Nanobody mutations against dynein light chain roadblock

The target was eukaryotic dynein light chain roadblock: MASEVEDTLKRIQSHRGVIGTIVVNNEGIPIKSTLDNSTSVQYAGLIQQLADKARSVVRDLDPSNDLMFLRMRTKKHEIMVAPDKDFIMIVIQNPTEAQS

The starting nanobody, numbered sequentially like the target, was: QVQLVESGGGSVQAGGSLRLSCAASGSTSSISRMGWFRQAPGKEREGVAALRIKDGKRYYADSVKGRFTVSLDNAKNTVYLQMNSLKPEDTALYYCAASDFTAKDPLNANGMQYWGQGTQVTVSA

Co-folded model of the target and the binder:
């Protein structure tokens, strides 16, 4: 289980434009990260709260639906959030222009 | 947002020295690390030296330890690479790079957000 997550992180990190990757458990604790601990904790806490709210919005609009991923583009970078049953994967990457 | 401009490259004989400069401009207040990378023809880009801004910690590739020194002038937002005892195998295009994020491997090029255009360093035997 841990090695499967680690193998997935290695594949994502090898993609062009990926700045960092954080895996967060259901309690908001980063369990794997390519970034330093303070950044990982900050992103994990804030992004989990945002993902929980986004999940609630999707289910409130249609109870048979669920959030698959959330993509935020900011001035400086993109943040991809992919919820899973047991964790949330957060990927910070270069803007779409750099990746196209 | 952030522009990086390298200077100081050139040609030198083996055993010589060069000092590279990289001036950062734009939205620089969030930069947490800066570093130097190099790419020789036909090779992958490799990390040479990096500096964590928060505490000034310095990182070097094994191939350059003891010969190269990275340093920072905070007032000018300029990072330097002092290259001493240069060898022909140091010949490469040298890039300055920066990131708003501090990574566990600070010499990994994939984690860098901002890149300069590069400055050529050529070391003749």
């Amino acid at each position: 289980m841990a090695s499967e997550v680690e193998d997935t992180l290695k594949r994502i990190q090898s993609h062009r434009g990926v700045i960092g990757t954080i895996v967060v458990n259901n309690e908001g604790i980063p369990i794997k990260s390519t970034l330093d601990n303070s950044t990982s904790v900050q992103y994990a806490g804030l992004i989990q709260q945002l993902a929980d709210k986004a999940r609630s919005v999707v289910r409130d609009l249609d109870p048979s639906n669920d959030l698959m991923f959330l993509r935020m583009r900011t001035k400086k970078h993109e943040i991809m959030v992919a919820p899973d049953k047991d964790f949330i994967m957060i990927v910070i990457q270069n803007p779409t222009e750099a990746q196209s | 947002q952030v522009q990086l401009v390298e200077s100081g490259g050139g040609s030198v004989q083996a055993g010589g020295s060069l000092r590279l400069s990289c001036a950062a401009s734009g939205s620089t207040s969030s930069i947490s690390r800066m570093g130097w990378f190099r790419q020789a023809p036909g090779k992958e880009r490799e990390g040479v030296a990096a500096l964590r801004i928060k505490d000034g910690k310095r990182y070097y590739a094994d191939s350059v330890k003891g010969r190269f020194t990275v340093s920072l002038d905070n007032a000018k937002n300029t990072v330097y690479l002092q290259m001493n005892s240069l060898k022909p195998e140091d010949t490469a295009l040298y890039y300055c790079a920066a990131s708003d994020f501090t990574a566990k491997d600070p010499l990994n090029a994939n984690g860098m957000q901002y890149w300069g255009q590069g400055t050529q360093v050529t070391v003749s035997a």

All structures and binding effects described here were computed, not measured.

The first variant, S30L/N110L, was predicted to diminish binding relative to the starting nanobody. It replaced two polar binder residues, Ser30 in CDR1 and Asn110 in CDR3, with leucines. Neither nanobody could be placed reliably on the target, so no contacts explained the difference. The starting sequence remained the current lead.

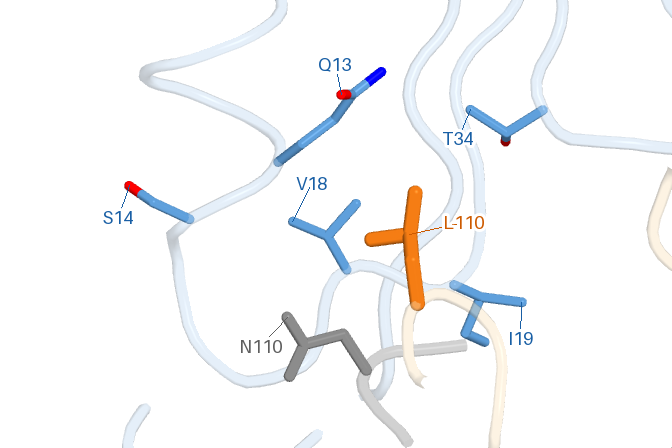
N110L near target Gln13, Ser14, Val18, Ile19 and Thr34, with the old side chain in gray, the new one in orange and target residues in blue. Only one of the repeated predictions is pictured each time, with dashes for its possible hydrogen bonds; the discussion ignores those that don't recur across predictions.

With F101L/G111R, both in CDR3, predicted affinity rose. The nanobody now had a well-defined position on the target. Its Leu101 sat against a largely hydrophobic patch made of target Ile19, Leu35, Tyr43, His77 and Ile92, while its Arg111 hydrogen-bonded to the backbone of target Gln13 and Val18 and lay against Ile19. Leucine plausibly suited the shape of the patch, and arginine offers backbone carbonyls several hydrogen-bond donors that glycine lacks. Their separate contributions were unresolved, and both were carried forward.

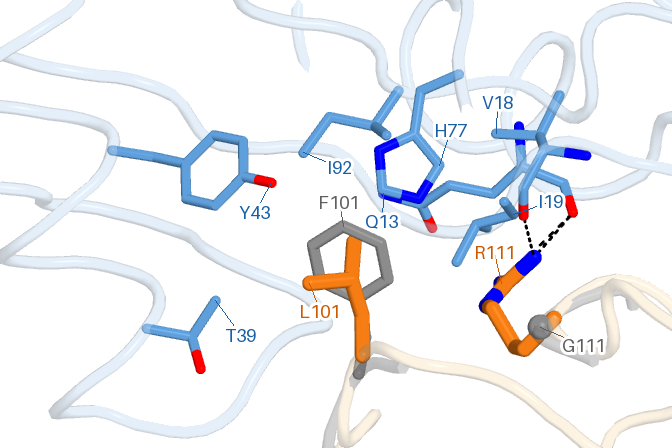
F101L/G111R with target Gln13, Val18, Ile19, Tyr43, His77 and Ile92.

N110P was predicted to diminish binding sharply. In the current lead, binder Asn110 had hydrogen-bonded to the backbone of target Ser14, rested against His15 and Arg16, and formed a main-chain hydrogen bond with Gly17. With proline, no reliable binding mode emerged. Proline has neither a backbone NH nor a side-chain amide, and it restricts loop shape, so it probably could not pair with this target loop. Asparagine was retained.

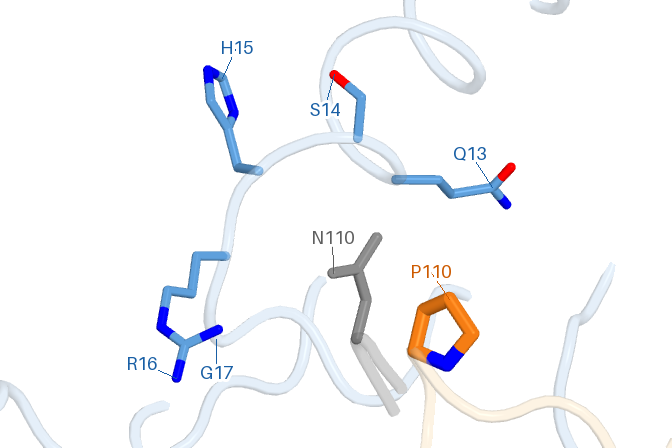
N110P beside the target stretch from Gln13 to Gly17.

For A103Y/R111A, predicted affinity fell steeply. Binder Ala103 had only grazed target Ile19, Thr34 and Leu35, whereas Arg111 had held the target backbone at Gln13 and Val18. The variant's placement was uncertain. Alanine could not supply the arginine's hydrogen bonds, and tyrosine may have been too large for position 103, but either change could have caused the loss. Neither was kept.

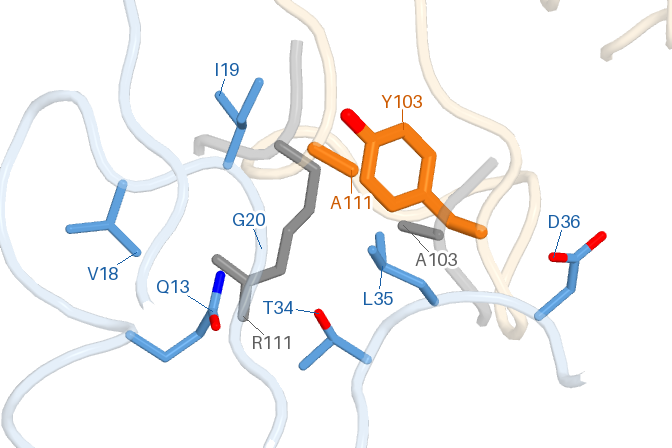
A103Y/R111A with target Gln13, Val18, Ile19, Thr34 and Leu35.

The CDR1 pair S30D/S32K left predicted affinity essentially unchanged. Binder Ser30 had hydrogen-bonded to target Lys76, and Asp30 lay against the same lysine and formed a salt bridge. Binder position 32 made no lasting contact as either serine or lysine. Exchanging one polar interaction for another may have gained little, since charged groups give up favorable hydration when they pair. The current lead stayed as it was.

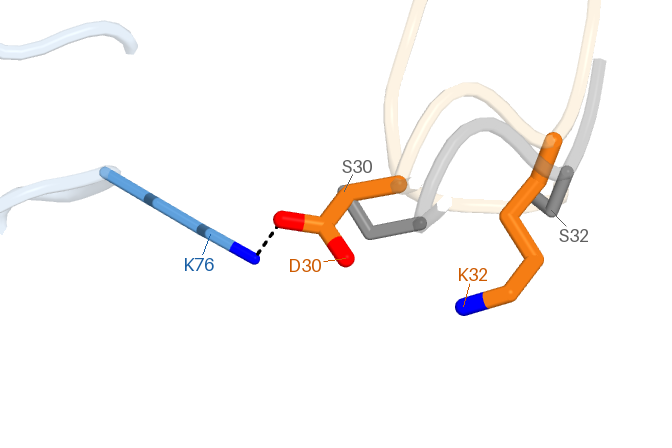
S30D/S32K shown with target Lys76.

Predicted affinity fell with N110K/R111S. These mutations replaced both of the neighboring binder side chains that had hydrogen-bonded to the target backbone at Gln13, Ser14 and Val18, and the complex could no longer be modelled with confidence. Lysine probably could not copy the geometry of the asparagine amide, and serine lacks the reach of arginine. The pair was dropped.

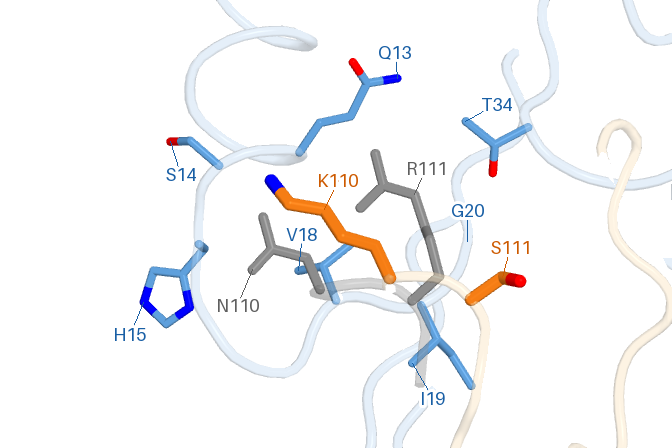
N110K/R111S near target Gln13, Ser14, His15, Val18 and Ile19.

On its own, R111E was predicted to diminish binding. It left the nanobody without a dependable position and isolated the value of binder Arg111. Backbone carbonyls, the likely partners at target Gln13 and Val18, need hydrogen-bond donors, and a charged glutamate side chain has none. That mismatch was a reasonable explanation for the loss, and arginine stayed.

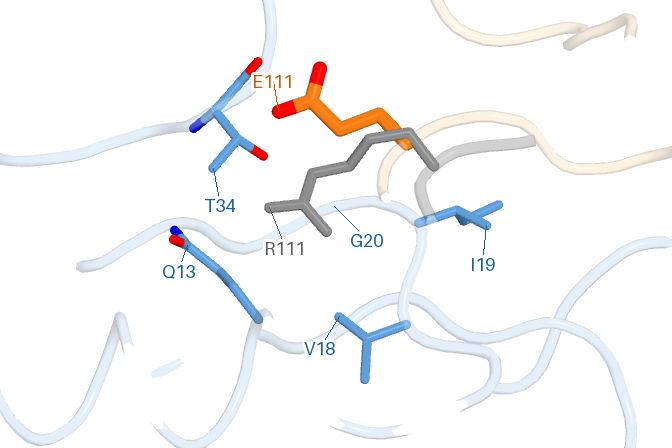
R111E with target Gln13, Val18, Ile19, Gly20 and Thr34.

N110E/Y114E brought a large fall in predicted affinity. Binder Tyr114, in CDR3, had made no persistent target contact, while Asn110 had engaged the target from Ser14 to Gly17. The variant had no clear binding mode. Losing the asparagine's amide donor was one likely cause, although the tyrosine may also have supported the shape of CDR3. Both mutations were discarded.

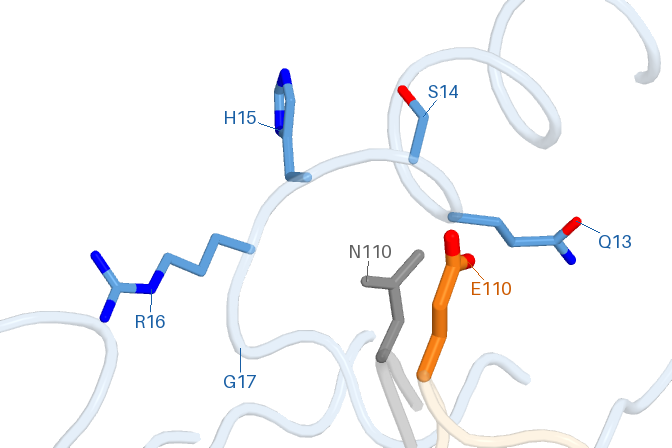
N110E alongside target Gln13, Ser14, His15, Arg16 and Gly17.

T102R/A103V, in CDR3, was predicted to boost binding. Like the threonine before it, binder Arg102 lay against target Asp36 and shared a main-chain hydrogen bond with it. Binder Val103, like alanine, only brushed target Ile19, Thr34 and Leu35. Elsewhere, binder Asn110 lost its hydrogen bonds to target Ser14 and Gly17 and its contact with His15. The contacts therefore did not explain the gain, though a positive charge near the aspartate and a slightly larger nonpolar side chain may have helped. Both mutations entered the current lead.

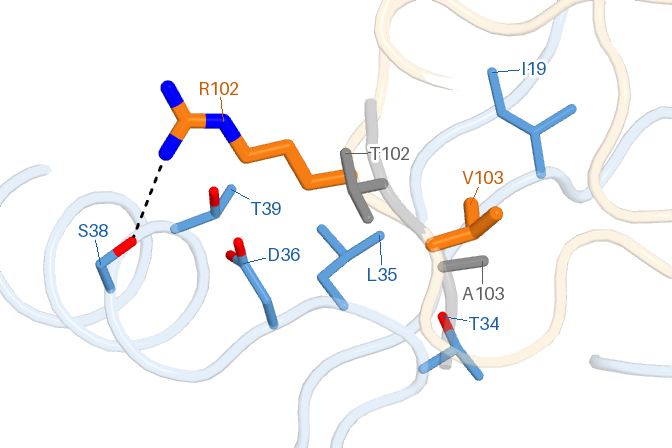
T102R/A103V with target Ile19, Thr34, Leu35, Asp36 and Ser38.

When L101W/K104L was introduced, predicted affinity fell. Binder Trp101 kept the leucine's contacts with target Ile19, Leu35, His77 and Ile92 and also reached Thr39 and Tyr43. Binder Leu104 preserved the main-chain pairing with target Thr34 and added contact with Asp36, but lost the lysine's hydrogen bond to the Ser33 backbone. Hydrogen bonds from binder Ser30 to target Lys76, and from binder Gln113 to target Lys76 and Asn94, also disappeared. The bulky indole may have shifted the nanobody, though its effect could not be separated from that of losing the lysine. The variant was set aside.

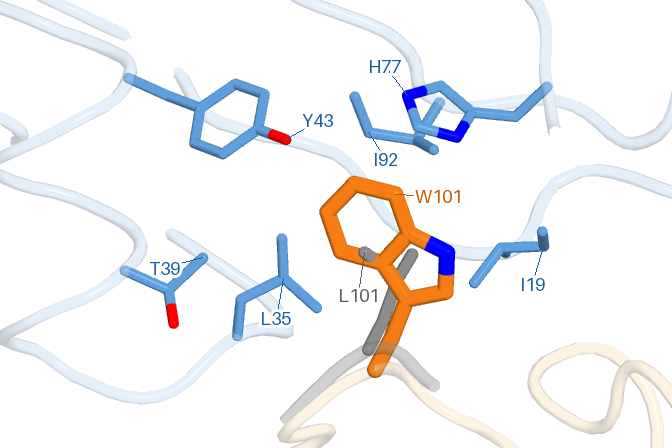
L101W among target Ile19, Leu35, Thr39, Tyr43, His77 and Ile92.

The single mutation R111D was predicted to diminish binding. Binder Asp111 hydrogen-bonded to target Gln13, but did not reproduce the arginine's bonds to the backbone of Gln13 and Val18. Binder Val103 gained contact with target Thr34, while binder Lys104 lost its packing against target Thr34 and Leu35. As with glutamate, an acidic side chain seemed a poor substitute for a long hydrogen-bond donor, and the current lead was unchanged.

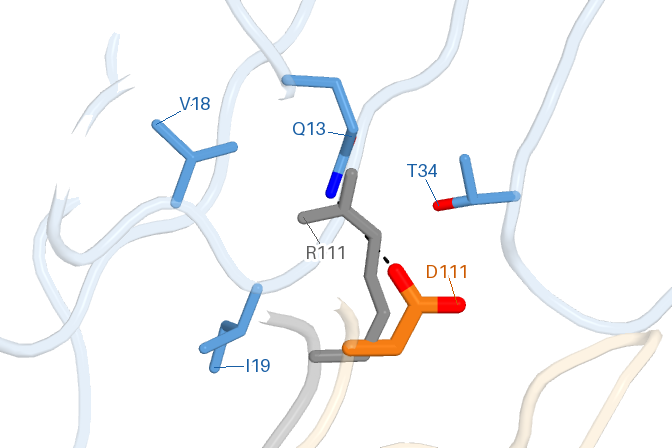
R111D near target Gln13, Val18, Ile19 and Thr34.

With R102S/N110W, predicted affinity fell sharply. Binder Arg102 had lain against target Asp36, whereas Asn110 in this lead only skimmed target Gln13, Ser14, Val18 and Ile19. The variant could not be positioned reliably. Serine removed a positive charge near the aspartate, and tryptophan may have found too little room beside the target loop. Neither was carried forward.

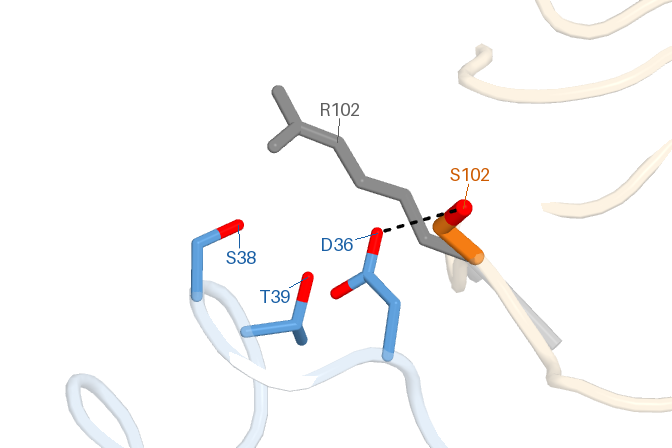
R102S with target Asp36, Ser38 and Thr39.

R102Y/K104Y was predicted to diminish binding greatly. Binder Arg102 and Lys104 had paired through their main chains with target Asp36 and Thr34, and the lysine had also bonded to the backbone of target Ser33. No trustworthy complex emerged with the tyrosines. Main-chain pairing is possible for tyrosine too, so the loss more likely reflected the bulk of the rings or the removal of two flexible, positive side chains. The basic residues were retained.

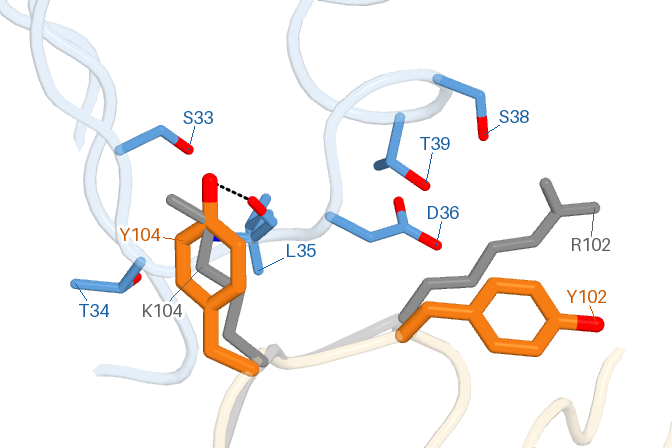
R102Y/K104Y beside target Ser33, Thr34, Leu35, Asp36 and Ser38.

Predicted affinity rose with S30D/S99V. Binder Asp30 again replaced a hydrogen bond to target Lys76 with a salt bridge. In CDR3, Ser99 had made no sustained contact, whereas Val99 settled against target Ile19 and extended the nonpolar interface. Because S30D had made little difference alongside S32K, valine was the likelier source of the gain, but it was never tested alone and the background had changed. This variant became the current lead.

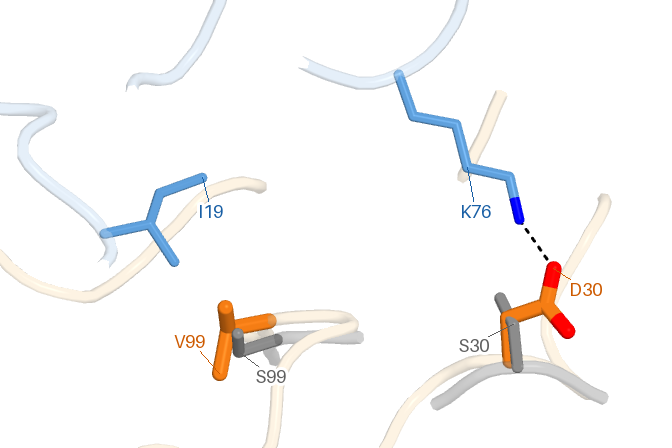
S30D/S99V with target Ile19 and Lys76.

For the CDR3 pair V103Y/Q113E, predicted affinity fell a long way. Binder Val103 had contacted target Leu35, and binder Gln113 had rested against target Ile19 and Asn94 while bonding to the Lys76 backbone. The variant's binding mode was unresolved. Tyrosine at 103 had again accompanied a large loss, which suggested limited space, but glutamate also removed the glutamine's side-chain donor. Both were rejected.

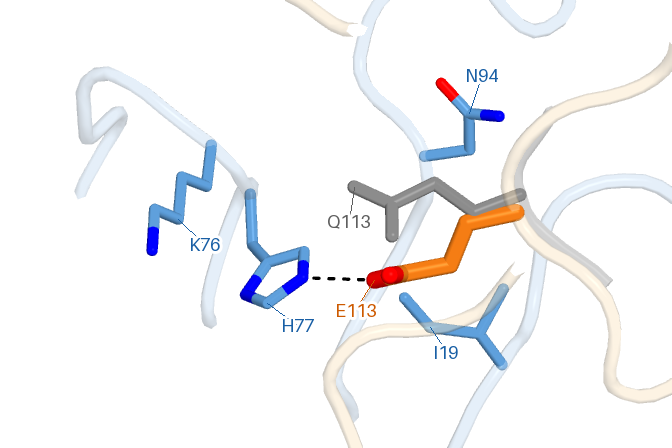
Q113E near target Ile19, Lys76, His77 and Asn94.

D100N/R111L was predicted to diminish binding. In CDR3, Asn100 preserved the aspartate's hydrogen bond to target His77 and added packing against it. Binder Leu111 touched target Gln13 and Thr34 but could not make the arginine's bonds to the target backbone. The salt bridge that binder Arg102 had by then formed with target Asp36 gave way to one from binder Arg33, and binder Asp30 gained packing against target Lys76. Given the earlier results at 111, losing that arginine was the more probable cause. The current lead was kept.

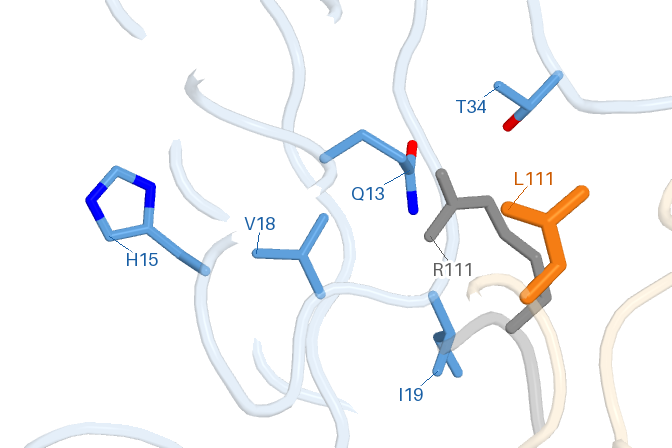
R111L with target Gln13, His15, Val18, Ile19 and Thr34.

V99H/R102H produced a steep fall in predicted affinity. Binder Val99 had contacted target Ile19, and binder Arg102 had met target Asp36 through both a main-chain hydrogen bond and a salt bridge. With the histidines, the nanobody had no settled placement. Histidine is larger and more polar than valine, and shorter and usually uncharged compared with arginine, so it may have suited neither site. Neither mutation was adopted.

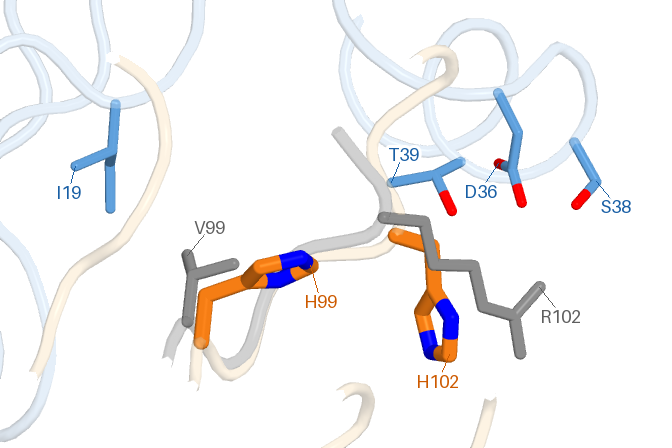
V99H/R102H near target Ile19, Asp36, Ser38 and Thr39.

A109E, in CDR3, was predicted to boost binding. Binder Ala109 had made no regular contact, but Glu109 formed a salt bridge with target Arg16. Binder Asp100 also gained packing against target His77. The glutamate probably helped because it added a charge pair at an unused position without sacrificing an existing interaction. It was carried forward.

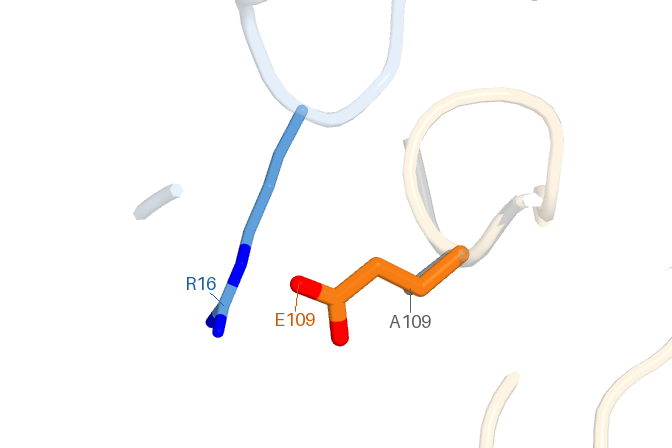
A109E shown with target Arg16.

The best design overall combined S30D/S99V/F101L/T102R/A103V/A109E/G111R, with a confidently modelled interface and predicted affinity far above that of the start. Its sequence was: QVQLVESGGGSVQAGGSLRLSCAASGSTSDISRMGWFRQAPGKEREGVAALRIKDGKRYYADSVKGRFTVSLDNAKNTVYLQMNSLKPEDTALYYCAAVDLRVKDPLNENRMQYWGQGTQVTVSA

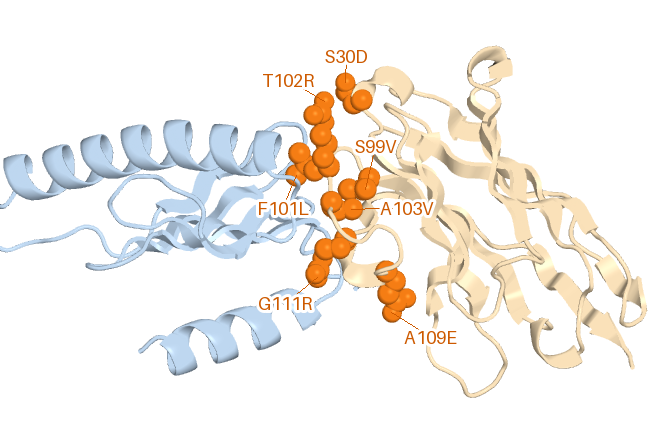
The whole final complex, with the target in pale blue, the binder in pale orange and side chains that differ from the start as orange spheres.

Overall, the predictions favored a CDR3 that combined moderately sized aliphatic side chains with hydrogen bonds to the target backbone. Binder Val99, Leu101 and Val103 together covered the patch formed by target Ile19, Leu35, His77 and Ile92. Binder Arg102 and Lys104 paired with the target loop from Ser33 to Asp36, binder Asn110 and Arg111 held the target backbone between Gln13 and Val18, and binder Gln113 bonded to the backbone of target Lys76. Single mutations supported a long, positive donor at 111 and an acid at 109, opposite target Arg16. The pairings of binder Asp30, Asp100 and Arg102 with target Lys76, His77 and Asp36, respectively, were chemically complementary but were not tested in isolation.

The predictions disfavored acids at binder position 111 and proline at 110, and every other variant that replaced Arg111 or Asn110 also lost ground. So did those that introduced aromatic rings at 99 or at 101 through 104, although these always came with a second mutation. The favored binder kept its nonpolar side chains compact, preserved its donors to the target backbone and placed opposite charges beside the target's charged residues.